Side-chain requirements for a minibinder to an HD-superfamily hydrolase

A binder that covers exposed methionine, isoleucine and aromatic side chains must also accommodate the polar and charged groups among them, which lose access to water as the interface closes. The largely helical site considered here, on an HD-superfamily hydrolase from Faecalibacterium, poses this problem. All structures and binding outcomes described are computed predictions, and none comes from an experiment.

The target sequence, possibly a single domain of the protein, is: MDEATRISLKDQFNSLLVRAIEGRRGGMALMRVLEELDFYNSPASAKHHLNVPGGLVLHSLNVARAALELCDKMPQFAKCNKGAVLTAALLHDVCKAGQYIKKPDGSYRYEDSHLMGHGEASVSIIKDWIFLTDTEALAIRWHMGAYSGEQDWGTLSKVYDRCPEALCLHMADMIATHIMEVEE

The starting minibinder has 92 residues: SSKEKKKFKKYLKNSLDSLGDFLSDLLEEVLEESDDDDDDAKKLKKYAKKALSLIKEFEDFISDDDVSEKDIKKAFNKAQLKIIKAFRKFSR

Co-folded model of the target and the binder:
Amino acid sequence: MDEATRISLKDQFNSLLVRAIEGRRGGMALMRVLEELDFYNSPASAKHHLNVPGGLVLHSLNVARAALELCDKMPQFAKCNKGAVLTAALLHDVCKAGQYIKKPDGSYRYEDSHLMGHGEASVSIIKDWIFLTDTEALAIRWHMGAYSGEQDWGTLSKVYDRCPEALCLHMADMIATHIMEVEE
Amino acid sequence: SSKEKKKFKKYLKNSLDSLGDFLSDLLEEVLEESDDDDDDAKKLKKYAKKALSLIKEFEDFISDDDVSEKDIKKAFNKAQLKIIKAFRKFSR
Repeated sequence: MDEATRISLKDQFNSLLVRAIEGRRGGMALMRVLEELDFYNSPASAKHHLNVPGGLVLHSLNVARAALELCDKMPQFAKCNKGAVLTAALLHDVCKAGQYIKKPDGSYRYEDSHLMGHGEASVSIIKDWIFLTDTEALAIRWHMGAYSGEQDWGTLSKVYDRCPEALCLHMADMIATHIMEVEE
Repeated sequence: SSKEKKKFKKYLKNSLDSLGDFLSDLLEEVLEESDDDDDDAKKLKKYAKKALSLIKEFEDFISDDDVSEKDIKKAFNKAQLKIIKAFRKFSR
């Protein structure tokens, strides 16, 4: 992925993010923090698709596009708050920013410096700078779905019942990863 | 908790149905770009049969009251990936 493409992706992401969090105190600070965390130049994974600079921002955009399409096309998600879905999708993986260390051979290794759950880390980072609605926080917190580590198996059922946006985001993440980001 | 487990199983099965339907619609859109209508219809039919079979396998697996929550969660993620893989196979 060349630099011109990364700049374009950053502009697309910021354009959507500004609209999604319009009117929230701290929005400009959050955008600066994403720059400081190197979000726009981070890969989405160490070894899989989008394991290149800019992969993380592209993945976040792909998830946002898939999530909004699920809201538009699936009756199960017709009641989802699309603004909340967009915000959660754009920010769900912010915890990955700066967590990939480039090796001498050009590949990446993942080094988790947060030492907390994936969704929990993203919520924690975002909440330092902007308000998240309960819907957005739940969607981000539980976007890993069954991999949440929750032992009270009734909790995920309650989350999906109260917050269909969380399941929508989870499915969008699966679609982005396994359909949109897979080369032919 | 037995009641909650049953409700969760139903929710997961319905979610796989929804995913299957969404990917069917997406497959139709992707195939329209190929200009081979007879082959497209065959691929759509094959995908639909495969997706229904995979959802049935999941439903049968979780129908046992003794299946653990961990195994239900694992089976759900596996079923999602299998349905997605079926979509990719027939989208080529």

The binder meets the target through its first and third helices. Each round tests one replacement against the baseline, meaning the best design up to that point.

The first round tests Y11Q in helix 1, where the tyrosine rests against target Y160 and L167. Predicted affinity is higher, and Q11 enters the baseline. The glutamine trades that packing for a hydrogen bond to target S157, suggesting that a smaller, polar side chain suits this partly polar surface.

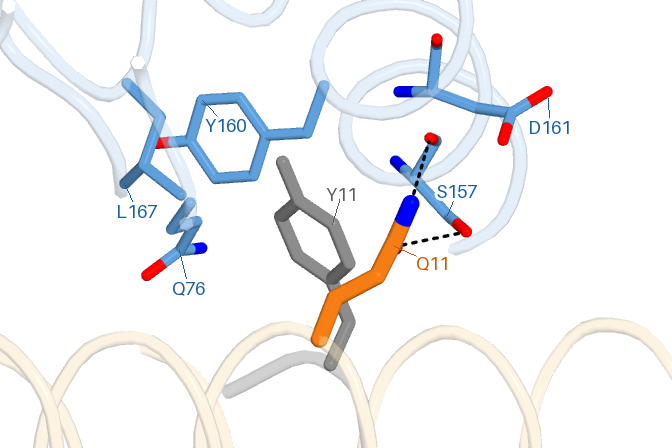
Y11Q is shown with the old side chain in gray, the new one in orange, and target residues, including S157, Y160 and L167, in blue. In every panel, a dashed line is a polar contact in that particular model; a bond that most other predictions lack is treated as absent in the text.

In helix 3, I84 lies against target M174, H178 and I179. The replacement I84M is predicted to bind worse, so isoleucine stays. Methionine reaches target L70 and I175 instead, and the binder shifts, gaining a salt bridge from its E4 to target K158 but losing the hydrogen bond from its S18 to target Q76. The compact, branched isoleucine may seat the helix better than a long, flexible chain does.

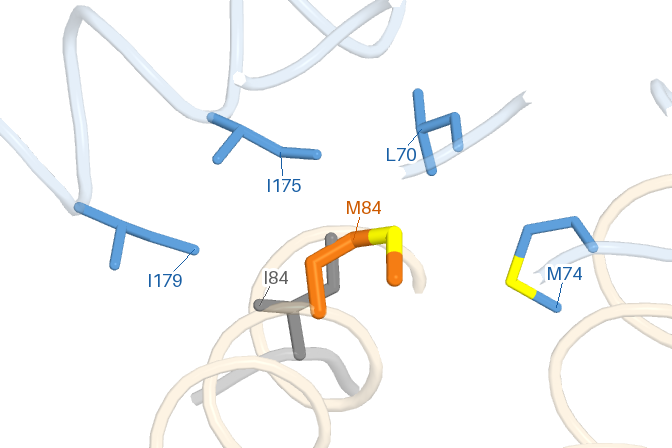
I84M appears with target L70, M74, I175 and I179, with the old binder superimposed on the new pose.

L81V shortens a nearby leucine that touches target M174 and H178. Predicted affinity is far lower, and the baseline keeps L81. No reliable binding arrangement emerges, so new contacts cannot be assigned. Valine may be too short to reach both target residues, and it is also less favorable in a helix.

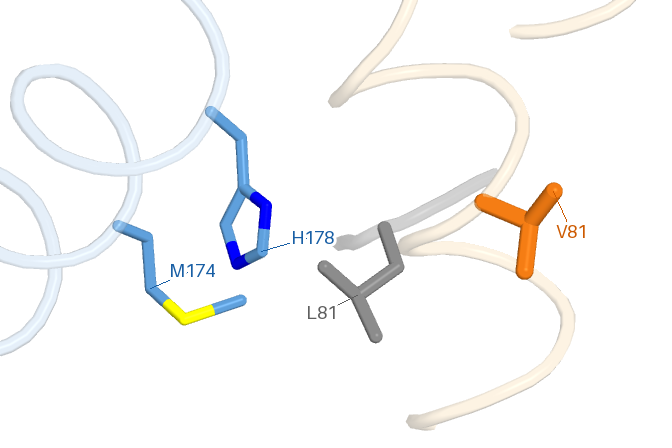
L81V is overlaid on the earlier pose beside target M174 and H178.

Binder Q80 hydrogen-bonds to target H170 while lying against M174. Its replacement, Q80L, is predicted to diminish binding greatly and is dropped. The variant's position on the target is uncertain, but leucine cannot form that hydrogen bond and might leave the histidine covered without a polar partner.

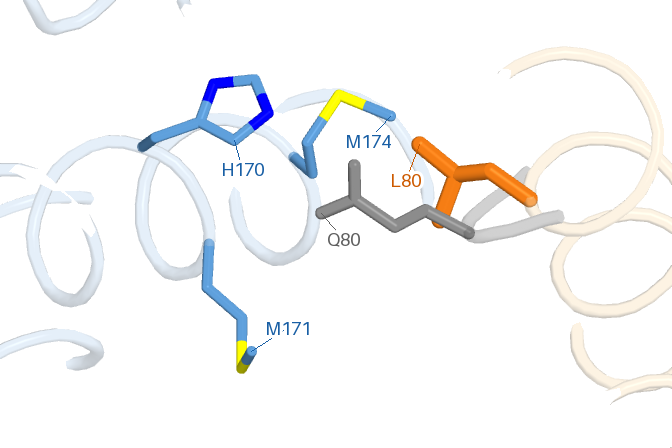
Q80L is placed in the earlier pose with target H170, M171 and M174.

The next round tests K5R in helix 1, where lysine leans on target W153. The variant is far inferior by the score, and K5 remains. The prediction settles on no dependable complex, leaving the cause unclear. Since the charge is preserved, the broader shape of arginine's tip is one possibility.

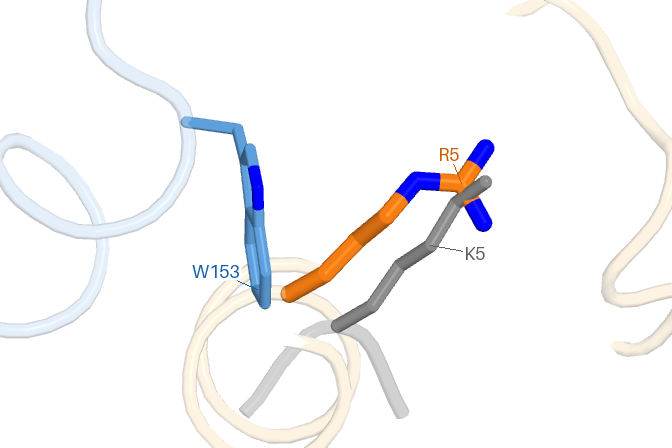
K5R is drawn in the earlier pose next to target W153.

N77D alters a helix 3 asparagine that, in the baseline, contacts target Y147 and hydrogen-bonds to H170. It is predicted to bind much more weakly and is set aside. The variant cannot be placed with confidence. Aspartate has nearly the same shape as asparagine, so the lost hydrogen-bond donor or the cost of burying a charge may be responsible.

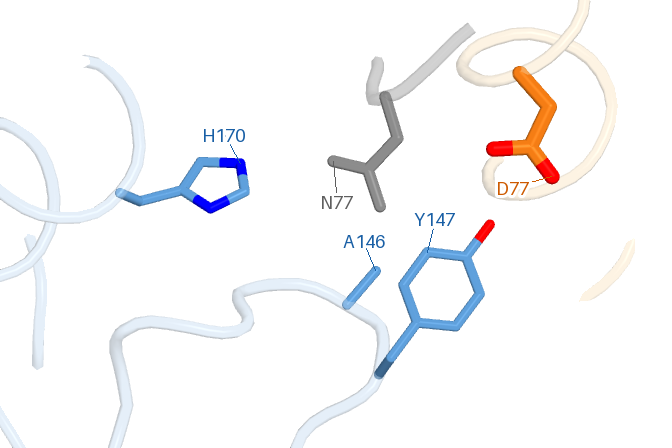
N77D is superimposed on the earlier pose near target A146, Y147 and H170.

In helix 1, L23 touches target I179. With L23Y, predicted affinity is much lower, and leucine is retained. No trustworthy interface is available to inspect, though the longer, rigid tyrosine may not fit where leucine does.

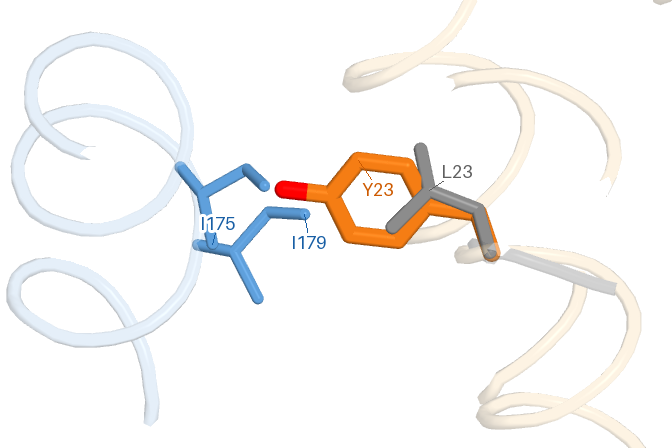
L23Y is shown in the earlier pose with target I175 and I179.

Target I179 also meets binder F87, in helix 3. The replacement F87L is predicted to bind far worse and is not adopted. Its binding geometry is unresolved. Leucine remains nonpolar, but may lack the reach and broad face of the ring.

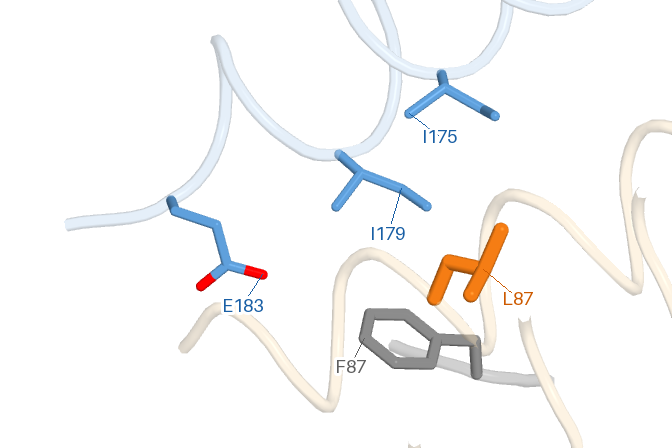
F87L is set into the earlier pose alongside target I175, I179 and E183.

E4Q removes the charge from a helix 1 glutamate that only grazes target G154, S157 and K158. The replacement is predicted to boost binding and is carried forward. Q4 lies against target W153 and S157 and hydrogen-bonds to the serine. A neutral amide probably settles onto this surface more readily than a strongly hydrated carboxylate.

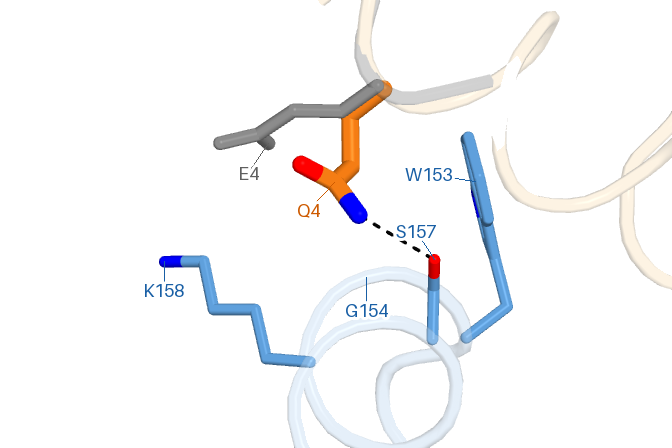
E4Q is shown among target W153, G154, S157 and K158.

F87Y adds a hydroxyl to the binder ring that contacts target I179. This variant is predicted to bind more tightly and becomes the baseline. Y87 touches the same isoleucine, so the contacts do not explain the gain. Tyrosine may preserve the ring's packing while offering a more polar edge to water.

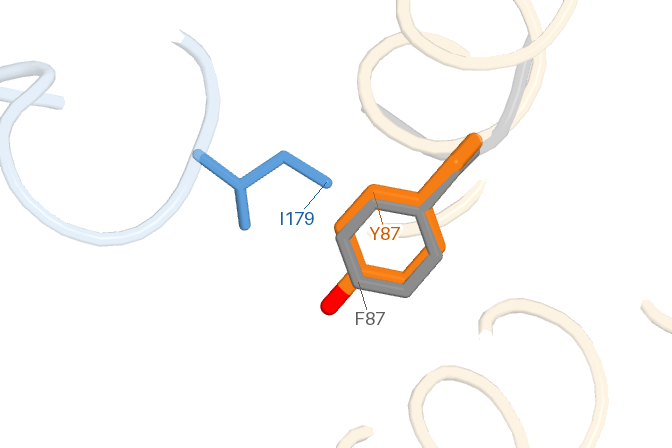
F87Y is drawn beside target I179.

Binder L12, in helix 1, makes only glancing contact with target Y160. L12F is greatly inferior by the score, and L12 stays. The phenylalanine merely brushes target L156 and Y160, which does little to explain so large a loss. Its bulk might disturb the packing of the binder's own helices.

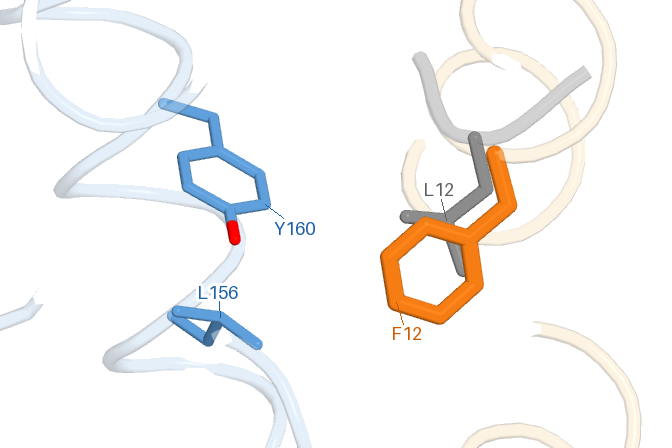
L12F appears with target L156 and Y160.

S91I changes a serine near the end of helix 3 that has no persistent contact with the target. Predicted affinity is about the same, and the baseline keeps serine. Isoleucine likewise finds no steady partner, which probably explains the indifference, although elsewhere binder K73 gains a hydrogen bond to the backbone of target G149.

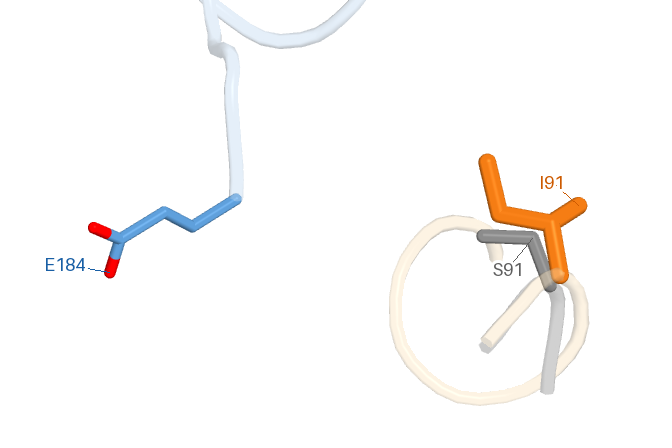
S91I is shown with target E184.

In helix 1, F8 sits against target W153, L156 and S157. F8L leaves predicted binding essentially unchanged and is not carried forward. Leucine keeps these partners and adds target Y160, while binder Q4 picks up target G154. Nonpolar bulk appears sufficient here without an aromatic ring.

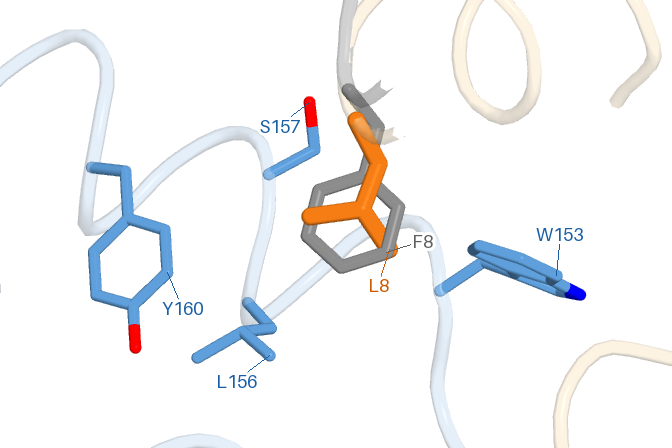
F8L is drawn among target W153, L156, S157 and Y160.

K73L replaces the binder's helix 3 lysine that lies against target A146 and W153. The variant is superior by the score and becomes the baseline. Leucine keeps both contacts and adds target L156, plausibly because an uncharged side chain suits this nonpolar patch. Changes in helix 1 may also contribute. Binder Q11 moves its hydrogen bond from target S157 to the backbone of Y160, and both Q11 and L12 reach target L167, while binder K5 and F8 lose contact with target W153 and L156, respectively.

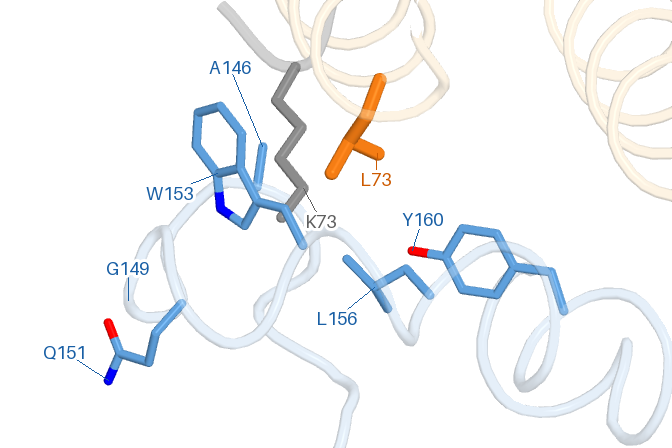
K73L is shown with target residues including A146, W153 and L156.

Y87H exchanges the binder tyrosine resting on target I179 for histidine. It is predicted to diminish binding sharply, so Y87 is kept. Histidine still touches I179, and binder L19 gains target M171, but binder Q4 loses its hydrogen bond to target S157, and binder Q11 and L12 part from target L167. Taken with the leucine and tyrosine results, this suggests that position 87 needs a large, mostly nonpolar ring.

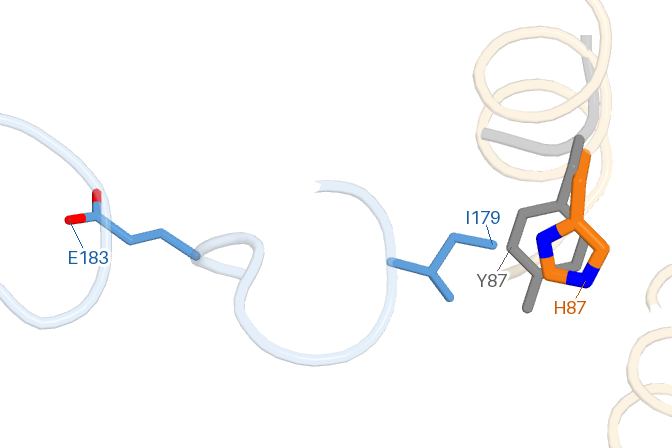
Y87H appears beside target I179 and E183.

Binder Q4 now hydrogen-bonds to target S157 and lies along K158. Q4Y is predicted to bind about equally well, and glutamine remains. Tyrosine rests against target K158 and D161, and this packing may offset the lost hydrogen bond. Both residues are neutral and engage the surface more fully than the original glutamate.

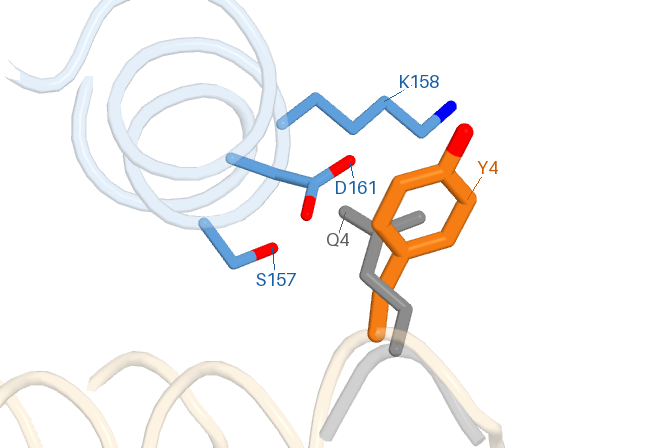
Q4Y is drawn with target S157, K158 and D161.

L73H alters the binder leucine that contacts target A146, W153 and L156. The two designs are comparable by the score, so L73 stays. Histidine touches target W153, L156 and Y160 and hydrogen-bonds to S157. Meanwhile binder Q4 loses its bond to that serine, and binder F8 and N77 lose target Y160 and A146, respectively. These changes may cancel, and since histidine is usually neutral, the result fits a preference for an uncharged residue here.

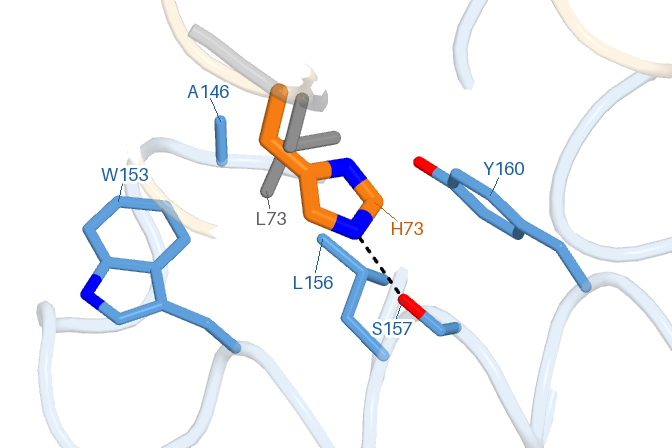
L73H is shown among target A146, W153, L156, S157 and Y160.

The best design overall combines E4Q, Y11Q, K73L and F87Y. It is predicted to bind far better than the starting design, with a confidently modelled interface. Its sequence is: SSKQKKKFKKQLKNSLDSLGDFLSDLLEEVLEESDDDDDDAKKLKKYAKKALSLIKEFEDFISDDDVSEKDILKAFNKAQLKIIKAYRKFSR

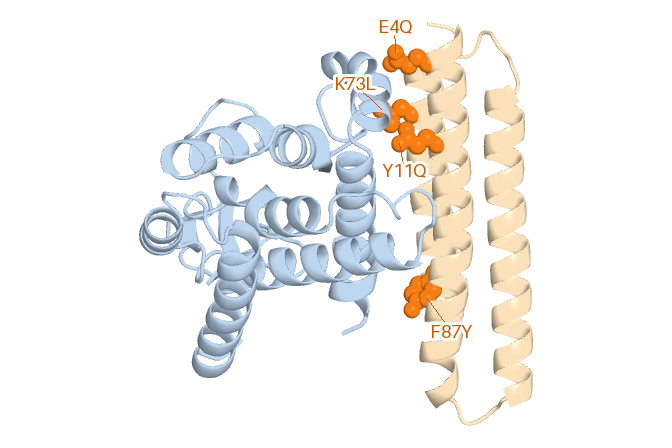
The whole final complex shows the target in pale blue and the binder in pale orange, with side chains that differ from the start as orange spheres.

The predictions favor a binder that covers target M174, H178 and I179 with closely fitted side chains: leucine at 23 and 81, isoleucine at 84, and a large aromatic ring at 87, where tyrosine fares best of those tried. Binder F22 extends the modelled nonpolar contact to target L70, M74 and I175, although no round varies it. Beside this region, the predictions favor the neutral amides N77 and Q80, facing target Y147 and H170.

Along the target stretch from W153 to D161, the predictions allow more freedom but favor uncharged binder residues at several positions: glutamine or tyrosine at 4, phenylalanine or leucine at 8, glutamine at 11, and leucine or histidine at 73. They argue against aromatic bulk at 12 and 23, smaller side chains at 81 and 87, methionine at 84, a negative charge at 77 and loss of the amide at 80. Arginine at 5 is also disfavored, showing that even a chemically similar replacement can carry a large predicted cost.